A lone proline, set in a helix among leucine, isoleucine and alanine side chains, marks the binding site on phage shock protein A. Glutamates and asparagines border this nonpolar strip, and an 84-residue minibinder meets it with its first and third helices.

Target sequence: MTLKLKLDKAGKSRVDLLARVKLSHDKLKDLRERKASLEARALEALSKNVNPSLINEVAEEIARLENLITAEEQVLSNLEVSRDGVEKSSYSDSAAYRSV

Starting binder: SDEEDEREFLKALDDLLQKLLDKINELKNKDLSKEDYEEAEEEFKELYRDFKEKNKGKRPKEESIRRAKIFFRLALEFVRILSS

Folding the sequences together gives this model.
């Protein structure tokens, strides 16, 4: 693999990882907002003497959102590690290219 | 079996939910002191602790365990709102 091809690959990988990090952050924001909205609805429902069935349904949906958030937090953590590795390698490769 | 554990856990969870809701409804209709709300909060913690002990060693679905935690959290938050 030529030096130019290595630099092109590293730049493409970094752009792809940055895009994935952004998408993961946006997904987490959405999931957390949906969870907060359901929690507010559950508290309002409690104030109105609701049917236990309704509270069960809302709690089940909140639990599903919590699972999705936890999974996506792991995805984001893994992406950030990969991004940091690519950034380290790209800097090193760029430095080598300039010195040659 | 895991299927029997799940059924027993969900039955106990329904019982916990009913106890928490009954207490919440009692609290909603009274002009209570901050100390009364603190006592209710401690009662909720005791109910949840008893629920966990009763189900110790069972292997319900993770989703069902999380639902129990969410019930308890919502009940506590509601009492804290009433006391504010």
């Amino acid at each position: 693999m030529t030096l130019k091809l290595k630099l092109d690959k590293a730049g493409k990988s970094r752009v792809d990882l940055l895009a994935r990090v952004k998408l993961s952050h946006d997904k987490l924001k959405d999931l957390r907002e949906r969870k907060a909205s359901l929690e507010a609805r559950a508290l309002e429902a409690l104030s109105k003497n609701v049917n236990p069935s309704l509270i069960n349904e809302v709690a089940e949906e909140i639990a599903r959102l919590e699972n999705l958030i936890t999974a996506e937090e792991q995805v984001l953590s893994n992406l950030e590690v990969s991004r940091d590795g690519v950034e380290k390698s790209s800097y090193s490769d760029s430095a080598a290219y300039r010195s040659v | 079996s895991d299927e029997e554990d799940e059924r027993e856990f969900l039955k106990a969870l329904d019982d916990l939910l009913q106890k928490l809701l009954d207490k919440i409804n009692e609290l909603k209709n009274k002009d209570l002191s901050k100390e009364d709300y603190e006592e209710a909060e401690e009662e909720f913690k005791e109910l949840y602790r008893d629920f966990k002990e009763k189900n110790k060693g069972k292997r319900p679905k993770e989703e069902s365990i999380r639902r129990a935690k969410i019930f308890f959290r919502l009940a506590l938050e509601f009492v804290r709102i009433l006391s504010s």

All structures and effects here are computed rather than measured, and real binding may differ. Every mutation is made in the binder, and each candidate is compared with the best so far, called the working design.

## Candidate 1

The first candidate has alanine in place of Leu47, valine in place of Ile70 and methionine in place of Phe71. Leu47, in helix 2, has no steady target contact. In helix 3, Ile70 touches target Ala59, Ile62, Ala63 and Glu66, and Phe71 touches target Ile55, Asn56 and Ala59.

The trio appears highly beneficial to predicted binding and becomes the working design. Val70 and Met71 keep the old contacts except target Glu66 and Ile55, respectively. Slimmer side chains may seat the helix better, but the contacts offer no clear explanation, and no single mutation can be credited.

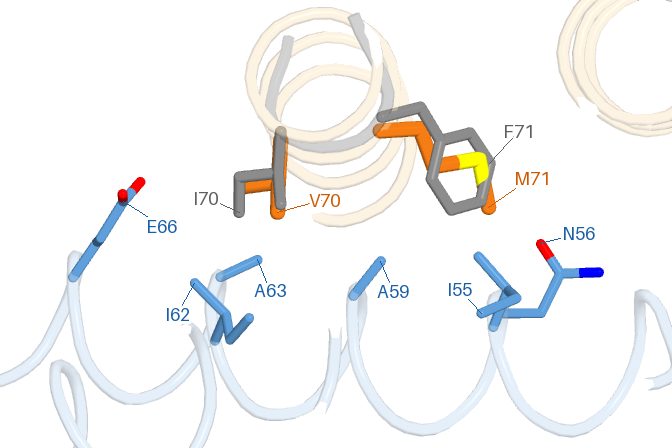
Valine in place of Ile70 and methionine in place of Phe71, with old side chains gray, new ones orange, and target residues including Asn56, Ala59 and Ile62 blue. The close-ups each come from a single predicted structure, whose polar contacts are dashed; the text counts only contacts that most of the models share.

## Candidate 2

Next come glutamate in place of Leu17, leucine in place of Lys28 and glutamate in place of Leu74. In helix 1, Leu17 rests on target Pro52 and Lys28 hydrogen-bonds to the backbone of target Leu46. In helix 3, Leu74 touches target Glu39 and Ala42.

Swap these in and the binder is predicted to end up far weaker, with no reliable placement on the target. Charging two nonpolar contacts is a plausible cause, though the lysine's hydrogen-bonding group is also gone.

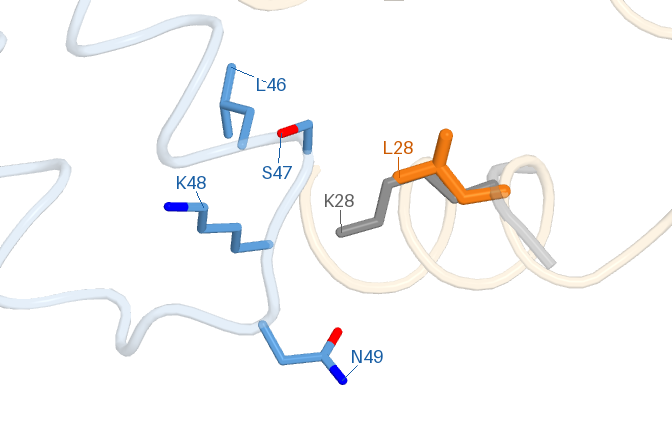
Leucine in place of Lys28, overlaid on the earlier pose beside target Leu46, Ser47 and Asn49.

## Candidate 3

Aspartate in place of Leu74 alters only the side chain against target Glu39 and Ala42. The predicted verdict is strongly destabilizing for binding, and no convincing complex forms. A carboxylate here would probably be poorly hydrated and repelled by the target's glutamate.

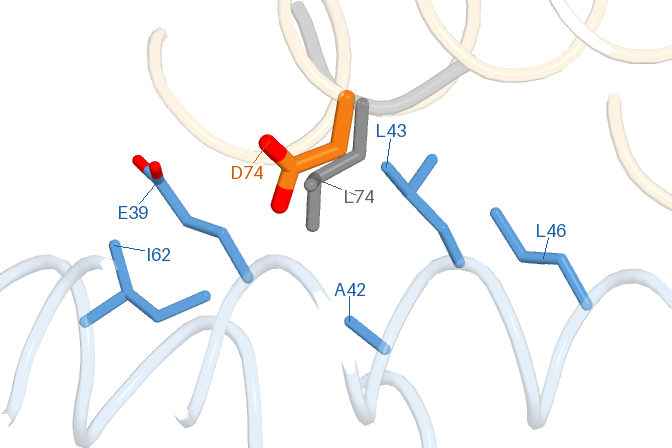
Aspartate in place of Leu74, overlaid on the earlier pose near target Glu39, Ala42 and Leu43.

## Candidate 4

Lysine in place of Leu17 changes a residue resting on target Pro52. Bearing this mutation, the binder is expected to bind far less strongly, and its position becomes uncertain. The proline ring likely needs a nonpolar partner, as it offers nothing to offset a buried charge.

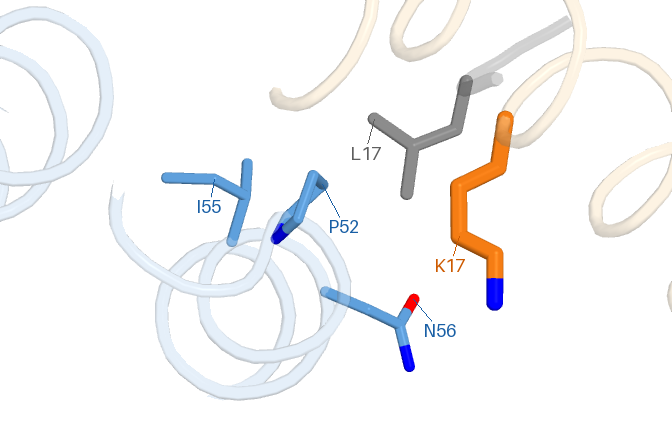
Lysine in place of Leu17, with target Pro52, Ile55 and Asn56.

## Candidate 5

This candidate has glutamine in place of Met71, which touches target Asn56 and Ala59, and aspartate in place of Glu77, which touches target Leu43 from helix 3.

The pair appears detrimental to predicted binding. Gln71 still meets target Ala59 and hydrogen-bonds to target Asn56, while Asp77 scarcely reaches the leucine. The new bond may not repay the loss of nonpolar packing.

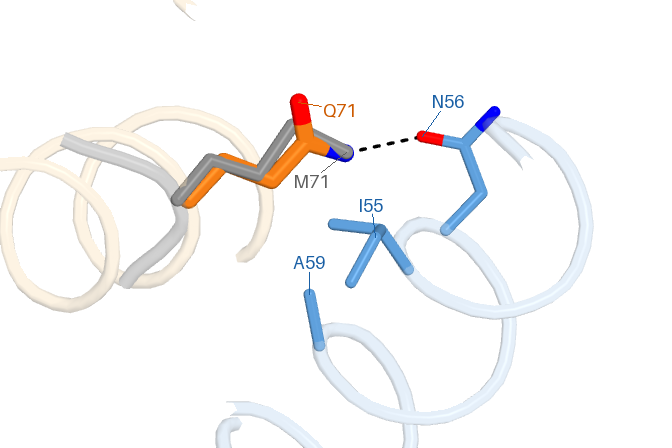
Glutamine in place of Met71, with target Ile55, Asn56 and Ala59.

## Candidate 6

Here the binder takes arginine in place of Lys28, asparagine in place of Arg73 and phenylalanine in place of Leu74. Lys28 bonds to the target backbone, and Leu74 touches target Glu39 and Ala42. Arg73 forms salt bridges with target Glu39 and Glu66, though it lies near target Lys35.

With these swaps, the modelled binder ends up much weaker and finds no dependable pose. Lost salt bridges and crowding could both contribute.

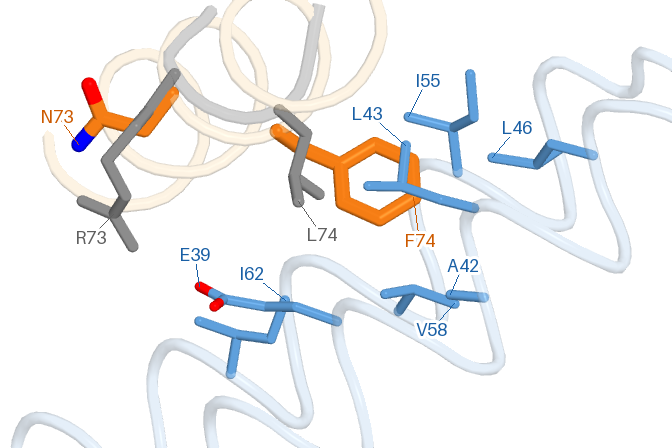
Phenylalanine in place of Leu74 and asparagine in place of Arg73, near target Glu39, Ala42 and Ile62.

## Candidate 7

Phenylalanine in place of Leu74 now comes alone, opposite target Glu39 and Ala42. The computed verdict is strongly destabilizing, so this mutation suffices to unsettle the complex. Since aspartate also fares badly, the position seems to require both nonpolar character and modest size.

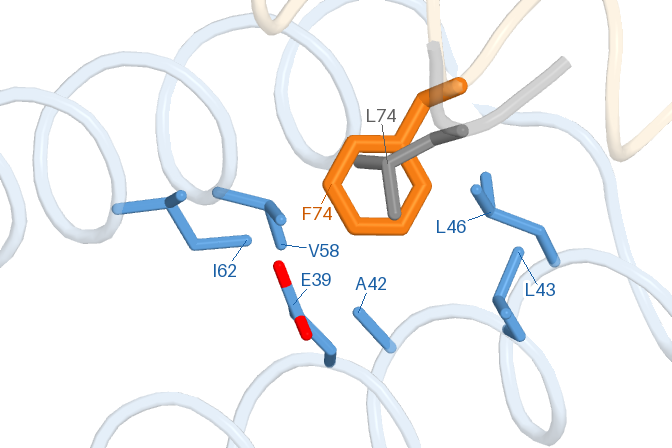
Phenylalanine in place of Leu74, among target Ala42, Leu43, Leu46 and Ile62.

## Candidate 8

The mutations are tryptophan in place of Lys28, tyrosine in place of Met71 and leucine in place of Phe78. Lys28 bonds to the backbone of target Leu46, and Met71 meets target Asn56 and Ala59. Phe78, in helix 3, covers target Leu43, Leu46 and Ser47.

Bearing all three, the binder is predicted to bind far less strongly, with no clear docking position. The new rings may be too bulky, but the effects cannot be separated.

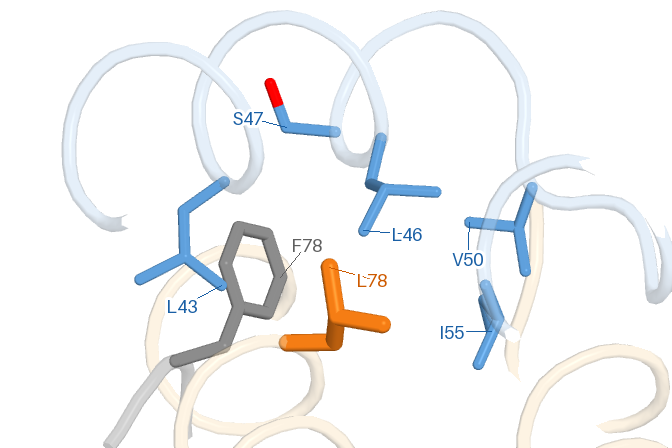
Leucine in place of Phe78, with target Leu43, Leu46 and Ser47.

## Candidate 9

Lysine in place of Glu26 accompanies lysine in place of Arg67. Glu26, in helix 1, has no steady target partner. Arg67, in helix 3, lies against target Ala59 and forms a salt bridge with target Glu60.

The pair appears beneficial to predicted binding, and both join the working design. Lys67 still touches both target residues, but trades the salt bridge for packing and a hydrogen bond with target Asn56. Lysine may fit better here, although Lys26, which also lacks a steady contact, could help through overall charge.

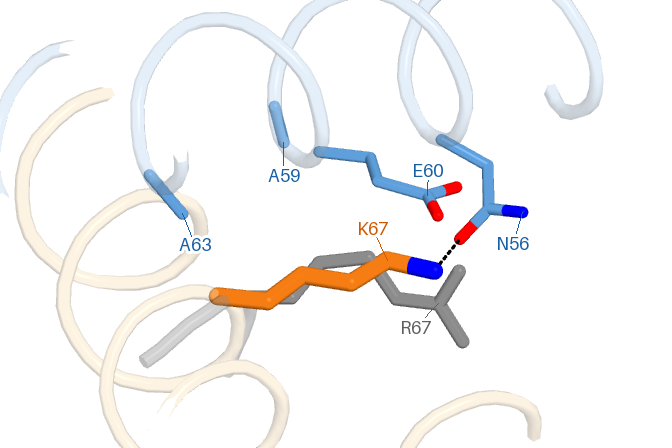
Lysine in place of Arg67, with target Asn56, Ala59 and Glu60.

## Candidate 10

This candidate carries glutamate in place of Lys67 and aspartate in place of Glu77. Lys67 contacts target Asn56, Ala59 and Glu60, while Glu77 now only grazes target Leu43.

Swap these in and predicted binding ends up far weaker, without a well-defined complex. Repulsion between Glu67 and target Glu60 is a likely contributor, though Asp77 may share the blame.

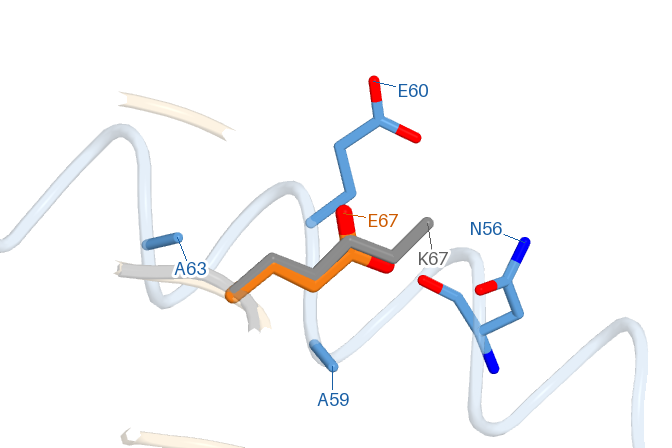
Glutamate in place of Lys67, overlaid on the earlier pose beside target Asn56 and Glu60.

## Candidate 11

Isoleucine in place of Phe78 replaces the ring over target Leu43, Leu46 and Ser47. The predicted verdict is roughly neutral, and the working design keeps phenylalanine.

Ile78 touches only target Leu46. Other contacts shift, with binder Leu17 reaching target Ile55 and Lys28 moving its bond to the backbone of target Lys48. These adjustments may compensate for the smaller side chain.

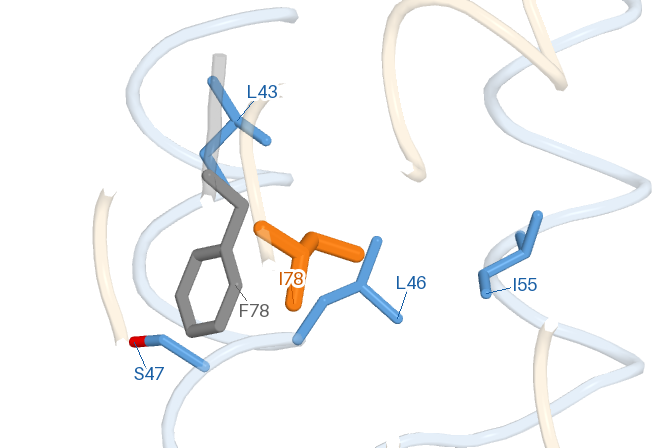
Isoleucine in place of Phe78, with target Leu43, Leu46 and Ser47.

## Candidate 12

The binder receives methionine in place of Ile24, tyrosine in place of Arg66 and alanine in place of Glu77. Ile24, in helix 1, brushes target Leu46, and Glu77 brushes target Leu43. Arg66, in helix 3, lies along target Ala63 and Glu66 and hydrogen-bonds to target Asn67.

So mutated, the binder is expected to bind much less strongly and cannot be placed reliably. Arg66 has the most contact to lose, but its role is not isolated.

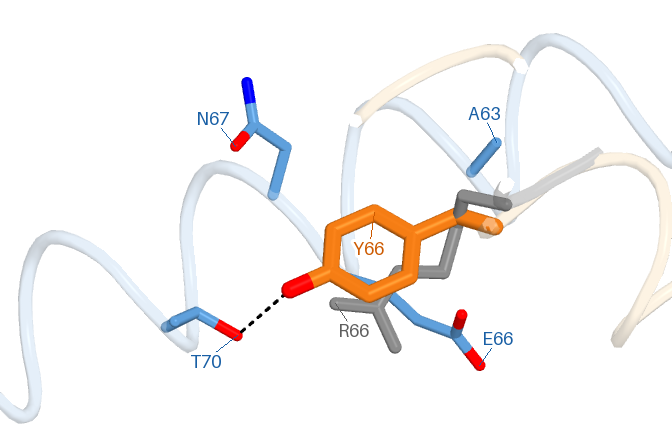
Tyrosine in place of Arg66, with target Ala63, Glu66 and Asn67.

## Candidate 13

Histidine in place of Leu17 comes with methionine in place of Ile81. Leu17 currently touches target Asn56, and Ile81, late in helix 3, touches target Leu43.

The pair appears highly detrimental to predicted binding. His17 only skims target Pro52, Ile55 and Asn56, and Met81 hardly reaches target Ser47. Binder Met71 loses target Ala59, while Glu77 approaches the like-charged target Glu39, suggesting that the whole interface slips.

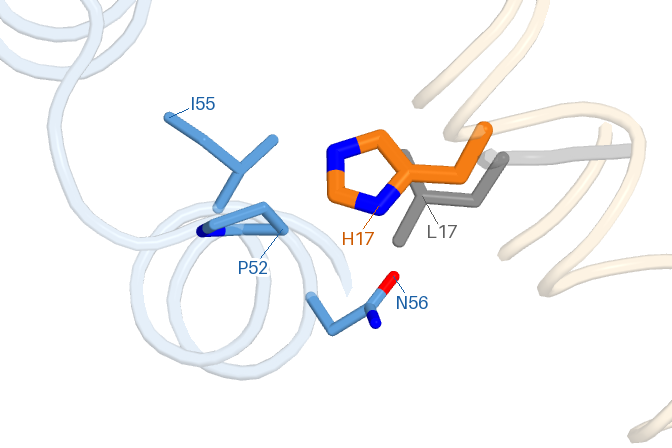
Histidine in place of Leu17, with target Pro52, Ile55 and Asn56.

## Candidate 14

This candidate combines phenylalanine in place of Leu17, threonine in place of Ile24 and alanine in place of Arg73. Leu17 meets target Asn56, Ile24 grazes target Leu46, and Arg73 pairs with target Glu39 and Glu66.

With these swaps the modelled binder ends up far weaker, and its pose is unresolved. Altered helix 1 packing, missing salt bridges or both may be responsible.

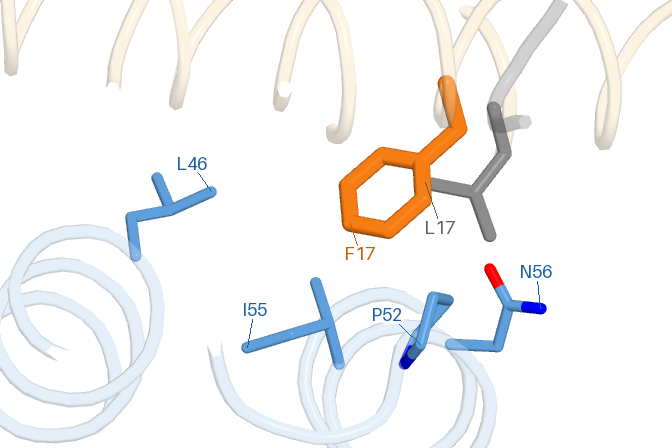
Phenylalanine in place of Leu17, near target Pro52, Ile55 and Asn56.

## Candidate 15

Glutamate in place of Asp36 lengthens a helix 2 side chain with no steady target contact. The computed verdict is about neutral, and the mutation is not kept. Although binder Leu17 gains contact with target Ile55, Glu36 keeps the same charge away from the interface, which probably explains the indifference.

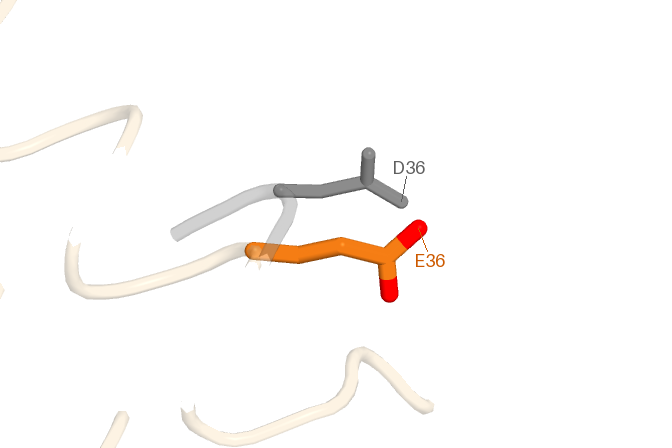
Glutamate in place of Asp36, with no target residue close enough to show.

## Candidate 16

Leucine in place of Glu63 changes a helix 3 residue lying close to target Glu60. Bearing this mutation, the binder is predicted to bind more strongly, and it becomes the working design.

Leu63 nestles against target Ala63 and Arg64. Binder Lys67 gains a salt bridge with target Glu60, and Leu17 reaches target Ile55. The gain probably combines relief of charge repulsion with new packing.

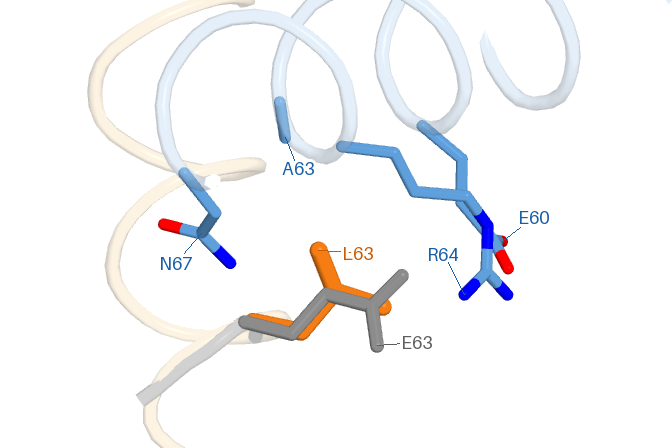
Leucine in place of Glu63, with target Glu60, Ala63 and Arg64.

## Candidate 17

Tryptophan in place of Ile24 is paired with asparagine in place of Lys67. Ile24 now rests on target Leu46, while Lys67 links target Asn56 and Glu60.

Swap these in and the binder is expected to end up much weaker, lacking a credible docked position. Tryptophan may crowd the target's leucine, and short, neutral asparagine cannot supply the salt bridge.

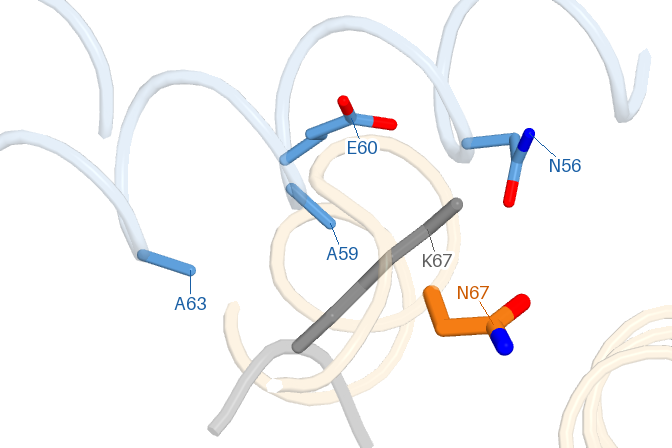
Asparagine in place of Lys67, overlaid on the earlier pose near target Asn56, Ala59 and Glu60.

## Candidate 18

Asparagine in place of Lys28 changes the residue that bonds to the backbone of target Leu46 and touches target Ser47. The predicted verdict is essentially neutral, so lysine stays.

Asn28 preserves both contacts and adds a hydrogen bond to target Asn49, while binder Ile81 loses target Leu43. Donating a hydrogen bond may matter more here than carrying a charge.

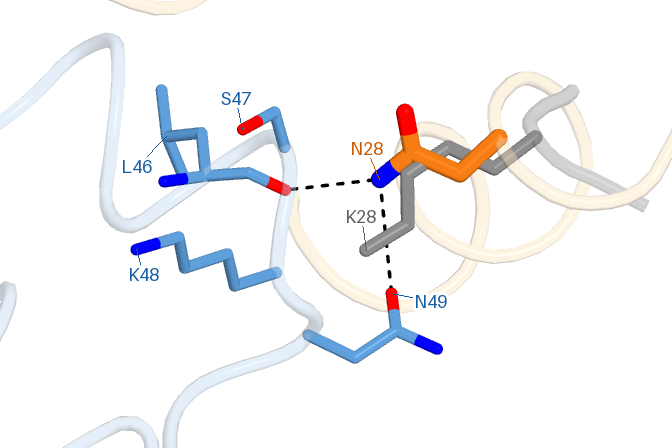
Asparagine in place of Lys28, with target Leu46, Ser47 and Asn49.

## What the target wants

The best design is candidate 16, predicted to bind far better than the start. It carries Ala47, Val70 and Met71 from candidate 1, Lys26 and Lys67 from candidate 9, and its own Leu63.

Final binder: SDEEDEREFLKALDDLLQKLLDKINKLKNKDLSKEDYEEAEEEFKEAYRDFKEKNKGKRPKELSIRKAKVMFRLALEFVRILSS

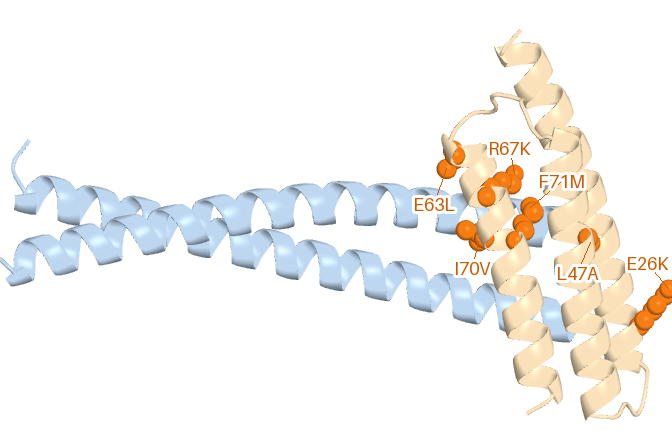
The final complex, with the target pale blue, the binder pale orange and side chains that differ from the start as orange spheres.

The predictions favor medium-sized nonpolar side chains at the center of the interface. The clearest cases are binder Leu17, over target Pro52 and Ile55, and binder Leu74, against target Ala42 and Leu43. Binder Val70 and Met71 cover target Ala59, while binder Ile24, Phe78 and Ile81 cover the target's leucines, with isoleucine tolerated at position 78.

Around this center, they favor partners for the target's acidic and polar groups. Binder Arg66, Lys67 and Arg73 pair with target glutamates, although none is mutated alone. Binder position 63 does better with leucine than glutamate, and position 28 accepts either lysine or asparagine as a donor to the target backbone.

The predictions argue against lysine at binder position 17, aspartate or phenylalanine at 74, and acidic side chains near target Glu60. New aromatic rings elsewhere in the interface also look risky, though that evidence comes only from combined mutations.